The target is the selenium-dependent hydroxylase accessory protein YqeC from Dorea: MIISYINGEWKEPGSLCQAIGIFKENFHKTVSVVGGGGKTTVIRRLMDECRNAGIPCAVSTTTHIQKCDAGYFLGKPSVEMFRQIMIKYGVVWMGRETTDGKLASFQEEYLKEISREPGVLLLEADGAKRLPVKTPAEHEPVICEQTDIVLNVYGMSAVGKKLKEGCFRVKETGKILGKTEEDILCPEDIVTLAVSQSAGRKYVTDDMEYQVILNQADTKEQKKMAVELAEEIVKQLSDRHADSMECLGQIRGVHVVSDLIPLKERW

The starting binder is a nanobody (VHH): EVQLVESGGGLVQPGGSLTLSCAASGFTFSSYYMAWYRQAPGKKRELVAFILKGGVTLYMDSVKGRFTISRDNAKNSVYLQMNSLRAEDTAVYYCAALPYGREIKSWGQGTLVTVSS

Structure prediction before any mutation:
């Protein structure tokens, strides 16, 4: 189930791509996915939706991403090979192979070239060690300058847990929230992190669109809670935009996602 | 000025029940979610339960199924119904008003609950 709070209204988009609006006007969209709470599942779902719609889609990383063992994998920074795989499969999953079985980033210049190709480039721009909530360290996230959309993911499963149990980068999280690792992550803390320039909005620039996914809203209570948090996030970002002297990315919306099924390869 | 006044504490035997009340003034009550915290002697203040503006609740595992938090926006009040009380529930109970995305605005003075045979 996907519901979205956009322009002060709740909507039921038919897909995650429709929710975030990456298909409205684009032949060139770069999406940087940050935060915690199922980023790779979100990326894989978006990739599958793009494939089903016949929209070229490339997946990579500016940090690390899991390796894909499909025929559309590209381990070399080659535009020619990229185009050949894209023509054959409609998708490319790419990154530099490492000894630990994950993919690392290609060079920035290569990613810039790929961002000019037709379609969508999805980048995992943050690592979360599979924890539902993350606050960035000093040098995180790695949001490349060609990014059009920053998509920030929070897992609702973290609410009601101690910071040390639900948050990656607990020290940084505690500093922003005024809490210790033994304190409970409360609902308002998600709002604080989502609107903070030191957390959810870190490195989001004026020419980027900012969006939030409240993921893992699987119980009735989590869904109702996520609905209230979504409204408050949009309200606070709208209020800060009106009063702020800083150039910050425009909030498009907050999306409540439940029962997001891990995508499997369809080839 | 923001004020939170807790009441309803007292001495009760194990297995007994109490209802705590918190009267709020000096702010737009319906715009805040509310929580109960407790502090046992020599321990840190810990979250017990919270209730959002729309009535969604969350309980810590230690009290789930025994305690019920509720609110009455017309009376600017929040309540904690405590059932099946145990000795480990002995603490000073505090009401807190929590603005979304901001630090805790205010604490009450607390009300003592003693569970003893």
């Amino acid at each position: 189930m996907i519901i979205s709070y956009i322009n002060g209204e709740w909507k039921e988009p038919g897909s995650l791509c429709q929710a975030i609006g990456i298909f409205k006007e684009n032949f060139h969209k770069t999406v940087s996915v940050v935060g915690g709470g199922g980023k790779t599942t979100v990326i894989r779902r978006l990739m599958d939706e793009c494939r089903n719609a016949g929209i070229p889609c490339a997946v990579s990383t500016t940090t690390h991403i899991q390796k894909c063992d499909a025929g559309y994998f590209l381990g070399k920074p080659s535009v020619e090979m990229f185009r050949q795989i894209m023509i054959k499969y409609g998708v490319v999953w790419m990154g530099r192979e490492t000894t630990d079985g994950k993919l690392a980033s290609f060079q920035e210049e290569y990613l810039k070239e790929i961002s000019r190709e037709p379609g969508v480039l999805l980048l995992e721009a943050d690592g979360a060690k599979r924890l539902p909530v993350k606050t960035p360290a000093e040098h995180e996230p790695v949001i490349c300058e060609q990014t059009d959309i920053v998509l920030n993911v929070y897992g609702m499963s973290a609410v009601g847990k101690k910071l040390k149990e639900g948050c990656f980068r607990v020290k940084e999280t505690g500093k922003i929230l005024g809490k210790t690792e033994e304190d409970i992550l409360c609902p308002e803390d998600i709002v604080t992190l989502a609107v903070s320039q030191s957390a959810g909005r870190k490195y989001v620039t004026d020419d980027m669109e900012y969006q939030v996914i409240l993921n893992q809203a699987d119980t009735k209570e989590q869904k109702k809670m996520a609905v209230e948090l979504a409204e408050e996030i949009v309200k606070q970002l709208s209020d800060r935009h009106a009063d702020s002297m800083e150039c910050l990315g425009q909030i498009r919306g907050v999306h409540v996602v439940s029962d997001l099924i891990p995508l499997k390869e369809r080839w | 000025e923001v004020q939170l006044v807790e009441s309803g504490g007292g001495l009760v035997q194990p297995g007994g029940s109490l209802t705590l009340s918190c009267a709020a003034s000096g702010f737009t009550f319906s715009s805040y979610y509310m929580a109960w915290y407790r502090q046992a002697p020599g321990k840190k203040r810990e979250l017990v339960a919270f209730i959002l503006k729309g009535g969604v609740t969350l309980y810590m595992d230690s009290v789930k199924g025994r305690f019920t938090i509720s609110r009455d926006n017309a009376k600017n009040s929040v309540y904690l119904q405590m059932n099946s009380l145990r000795a480990e529930d002995t603490a000073v109970y505090y009401c807190a008003a929590l603005p979304y995305g901001r630090e805790i605005k205010s604490w009450g003075q607390g009300t003592l609950v003693t569970v003893s045979s």

Residues are numbered sequentially along each chain, not by an antibody scheme. The site on YqeC combines nonpolar residues (I184, P187, M225, L229) with acidic ones (E188, E228, E232). It is mostly helical, with G160 and I184 lying in loops. The nanobody meets it with Y33 of CDR1, much of CDR2, L98 and Y100 of CDR3, and framework residues L47 and M60.

All structures and binding effects here are computed, not measured. Each step makes a mutation in the baseline, the best design so far, and ranks the variant against it.

## Step 1: F50W

Binder F50, in CDR2, rests against target P187 and M225. F50W keeps the position aromatic but enlarges the ring system.

The mutation is predicted to diminish binding and is not kept. The variant has no reliable pose, so its contacts are unknown. A reasonable inference is that the indole needs more room than this part of the interface offers.

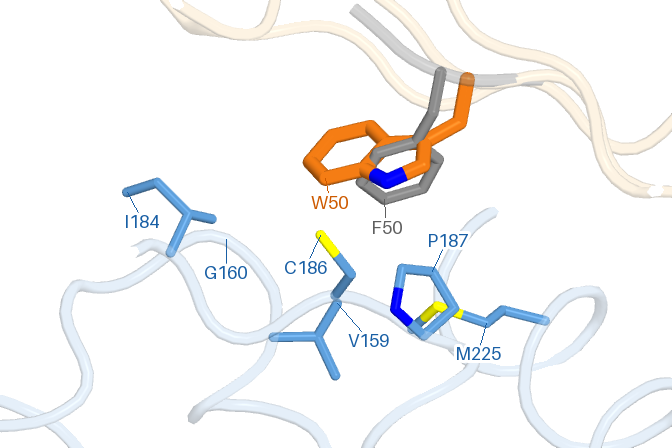
F50W near target I184, P187 and M225, with the old side chain in gray, the new one in orange and target residues in blue. Throughout, dashed lines are the polar contacts of just the one model drawn; a bond that most other predictions lack is treated as absent in the text.

## Step 2: L58N

L58N places a polar amide of similar size where the CDR2 leucine lies against target G160.

The variant is a poorer predicted binder, and L58 stays. Its placement on the target is uncertain. Because glycine has no side chain, leucine can lie close to the loop backbone there, and asparagine may cover that surface less well while costing more to remove from water.

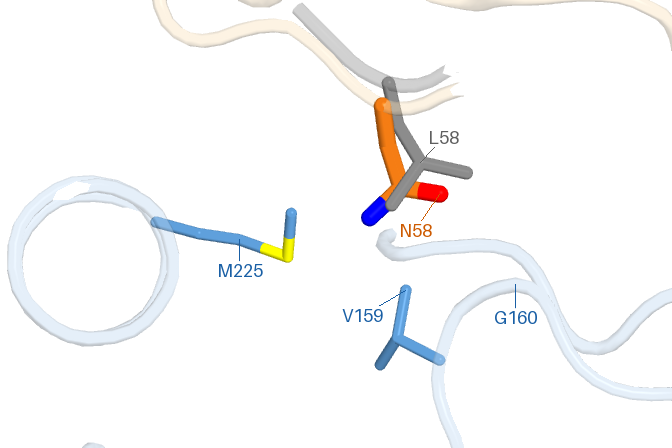
L58N beside target V159, G160 and M225.

## Step 3: Y100N

In CDR3, Y100 hydrogen-bonds to target E228 and packs against L229 and E232, while its backbone hydrogen-bonds to Q236. Y100N substitutes a much shorter polar group.

This change is predicted to diminish binding, so the baseline stands. No dependable pose emerges. Asparagine can form hydrogen bonds, but it probably cannot replace the nonpolar surface of the ring.

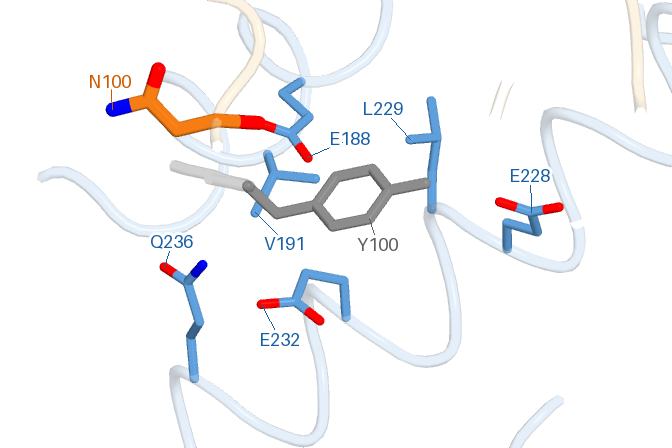
Y100N with target E228, L229, E232 and Q236.

## Step 4: Y100R

Y100R replaces the same tyrosine, which touches target E228 and E232, with a long, positively charged side chain.

The result is a poorer predicted binder and is set aside. The complex is too uncertain to show whether a salt bridge forms. Opposite charge alone does not appear to satisfy this position, despite its acidic neighbors.

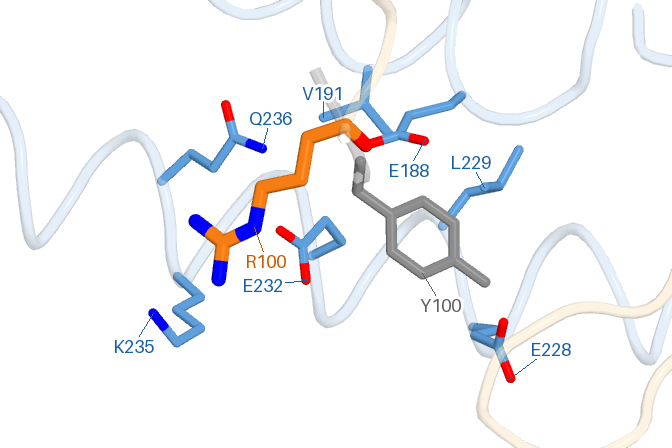
Y100R among target E188, E228, L229, E232 and K235.

## Step 5: L52N

L52 of CDR2 contacts target P187, M225 and E228. L52N roughly preserves its shape while making its tip polar.

Predicted binding diminishes, and the leucine is retained. The new contacts cannot be assigned with confidence. The likely difficulty is that proline and methionine side chains offer an amide little hydrogen bonding in return for the water it loses.

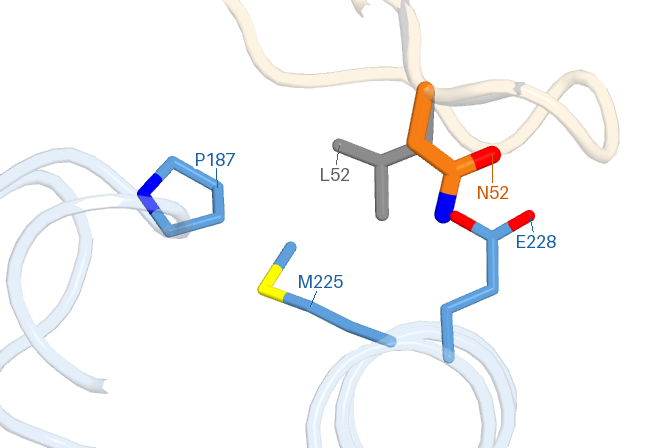
L52N, laid onto the earlier design's pose, with target P187, M225 and E228.

## Step 6: Y100L

Y100L puts a branched hydrocarbon in CDR3, removing both the hydroxyl and the ring of the tyrosine that touches target E228, L229 and E232.

The mutation is predicted to boost binding, and this variant becomes the baseline. L100 packs against target E188 and E232, without the earlier hydrogen bonds. Other binder residues adjust: Y33 gains contact with target L229, L58 with P187, and F50 with E188, though F50 loses M225.

Taken with the asparagine and arginine variants, this suggests that position 100 favors a compact nonpolar group, which may let the rest of the nanobody settle more closely. Glutamate can suit such a partner because its stem is hydrocarbon.

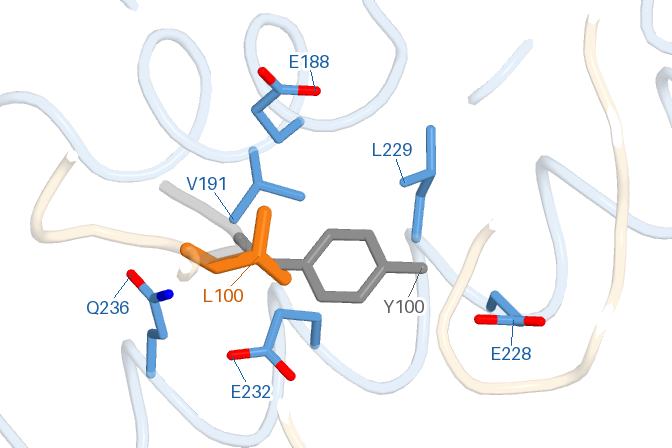
Y100L with target E188, E228, L229 and E232.

## Step 7: Y33H

In the Y100L baseline, Y33 of CDR1 lies against target E188 and L229. Y33H offers a smaller, more polar ring.

The variant is a far poorer predicted binder and is dropped. It cannot be placed reliably on YqeC. Histidine may lack the reach and nonpolar area needed to span both target residues.

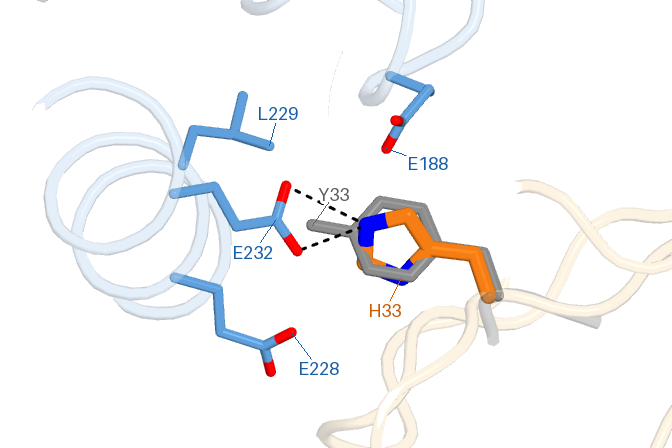
Y33H near target E188, E228, L229 and E232.

## Step 8: L58W

Binder L58 now touches both G160 and P187 of the target. L58W keeps it hydrophobic but adds considerable bulk.

This is predicted to diminish binding sharply, leaving the baseline unchanged. Without a trustworthy pose, crowding is only a plausible explanation. Since asparagine also ranks below leucine here, both size and nonpolar character seem to matter.

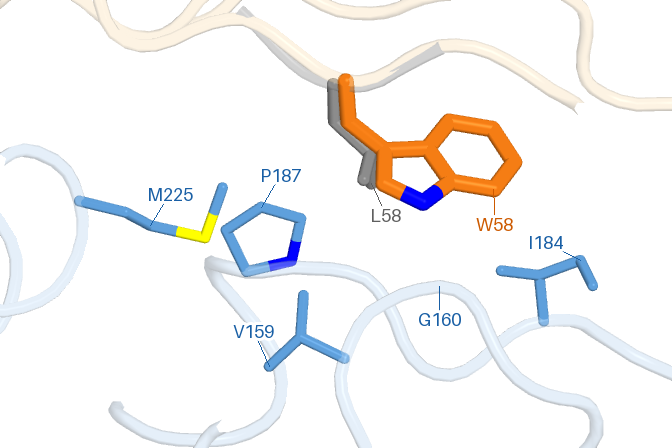
L58W, laid onto the earlier design's pose, with target G160, I184 and P187.

## Step 9: G101D

G101 in CDR3 only grazes target Q236. G101D adds a short acidic side chain and restricts the backbone.

Predicted binding falls steeply, so glycine remains. The variant's pose is unresolved. Aspartate may be repelled by the acidic site, or the loop may need a conformation that glycine adopts most easily.

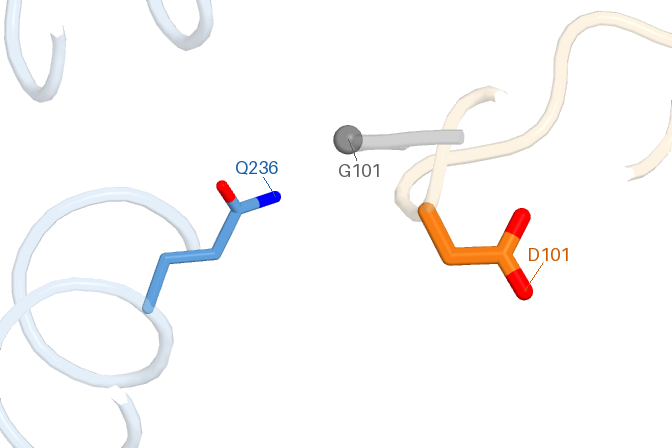
G101D beside target Q236.

## Step 10: G54R

G54 in CDR2 hydrogen-bonds through its backbone to target E228. G54R adds a long basic side chain.

The variant is a better predicted binder, making G54R/Y100L the baseline. R54 preserves the backbone bond, packs along E228 and forms a salt bridge with target E231. The gain could come from the packing, the charge pairing or both, and this step cannot separate them.

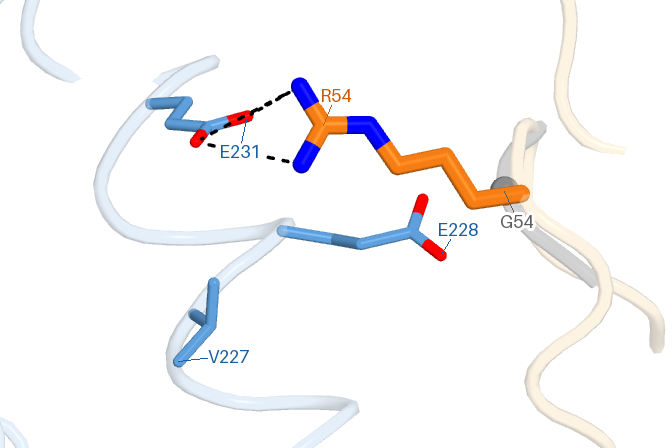
G54R with target V227, E228 and E231.

## Step 11: K53E

The neighboring binder residue, K53, forms a salt bridge with target E232 and a backbone hydrogen bond to E228. K53E reverses its charge.

The reversal is predicted to diminish binding greatly and is not carried forward. No credible pose is available, but the chemistry suggests a cause: an attractive ion pair is removed, and a carboxylate is introduced beside the target's glutamates.

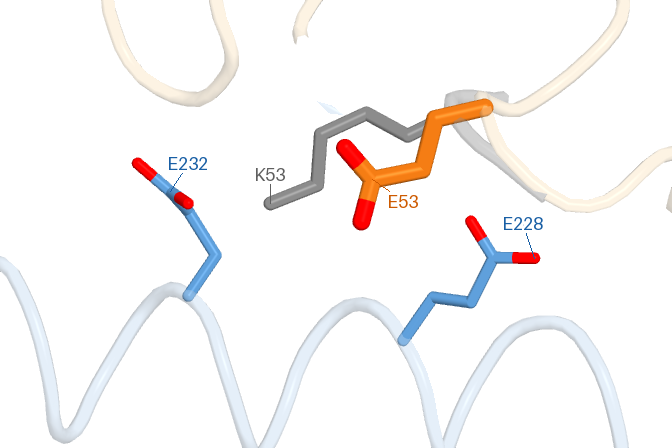
K53E near target E228 and E232.

## Step 12: G101W

In the current baseline, G101 of CDR3 has no consistent contact with the target. G101W installs the largest side chain there.

The variant is a much poorer predicted binder, and G101 stays. W101 packs against target Q236 and R240, while binder L58 loses its contact with target P187. Accommodating the indole may therefore shift the nanobody at a cost elsewhere. The similar outcomes for aspartate and tryptophan suggest a need for glycine's small size or flexibility, since charge cannot explain both.

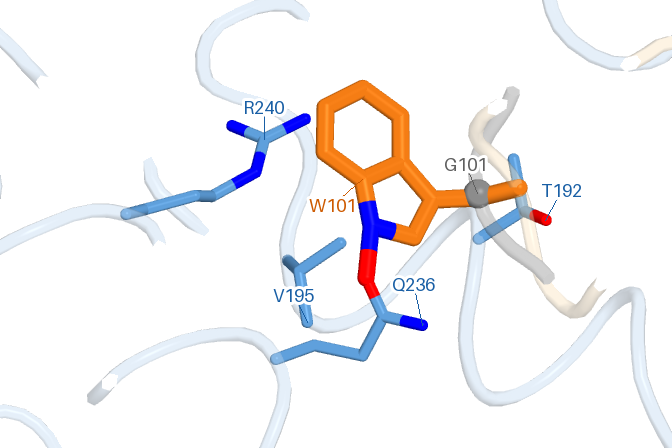
G101W with target T192, V195, Q236 and R240.

## Step 13: L98V

L98 of CDR3 rests on target E188. L98V shortens the side chain and moves its branch point next to the backbone.

The mutation is predicted to boost binding and joins G54R and Y100L in the baseline. V98 still touches E188, so the contacts do not explain the gain. Valine might fit more comfortably or help hold the loop's shape.

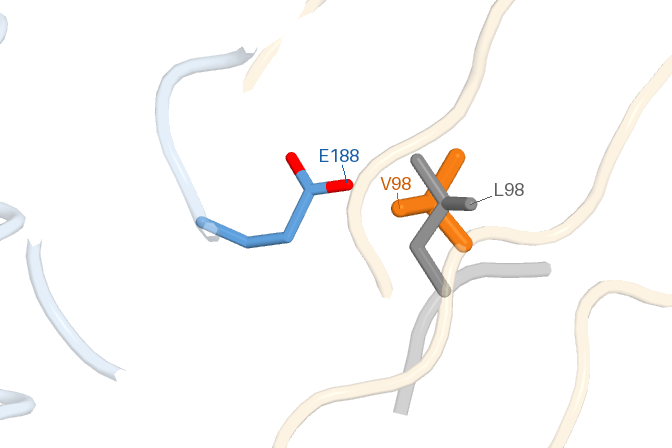
L98V beside target E188.

## Step 14: R54T

R54T exchanges the CDR2 arginine, which lies along target E228 and pairs with E231, for a short, neutral side chain bearing a hydroxyl.

Predicted binding is essentially unchanged, and the baseline keeps R54. T54 loses the salt bridge but retains the backbone bond and packing with E228, and adds another hydrogen bond to it. Binder K53 also gains packing against E228, and the L100 backbone bonds to target Q236. The salt bridge thus appears replaceable, and side-chain contact with E228 may be the benefit that arginine and threonine share.

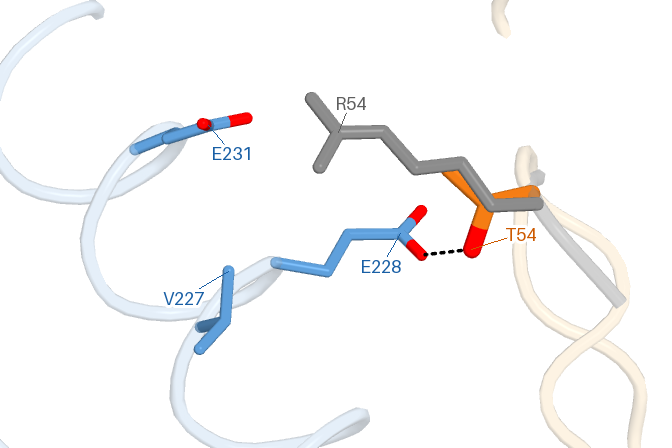
R54T with target V227, E228 and E231.

## What the target favors

The best design, G54R/L98V/Y100L, is a far better predicted binder than the start and has a confidently modelled interface. Its sequence is: EVQLVESGGGLVQPGGSLTLSCAASGFTFSSYYMAWYRQAPGKKRELVAFILKRGVTLYMDSVKGRFTISRDNAKNSVYLQMNSLRAEDTAVYYCAAVPLGREIKSWGQGTLVTVSS

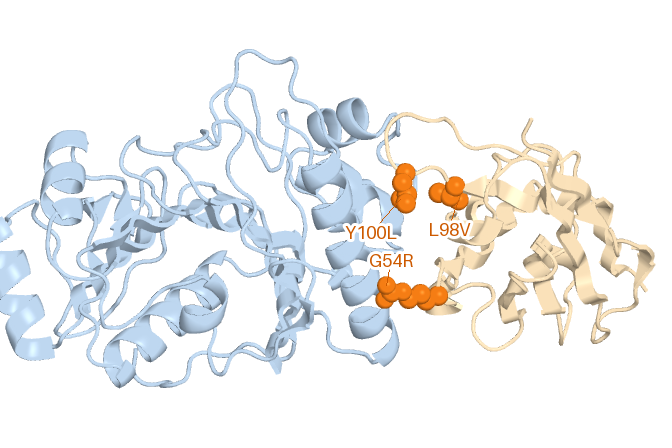
The whole final complex, with the target in pale blue, the binder in pale orange and the side chains that differ from the start as orange spheres.

The predictions favor closely fitted nonpolar groups over the target's G160, P187, M225 and L229. Binder Y33, F50, L52 and L58 supply these, and each outranks every replacement tried. Binder L47, V56 and M60 also make contact but are untested. In CDR3, compact aliphatic residues are preferred: valine at 98 against target E188, and leucine at 100 against E232.

Along the acidic helix, the predictions favor a positive charge at binder position 53, paired with target E232, and a side chain at 54 that engages E228, whether arginine or threonine. They argue against tryptophan at binder positions 50 and 58, more polar replacements at 33, 52, 58 and 100, a negative charge at 53, and acidic or bulky substitutes for G101.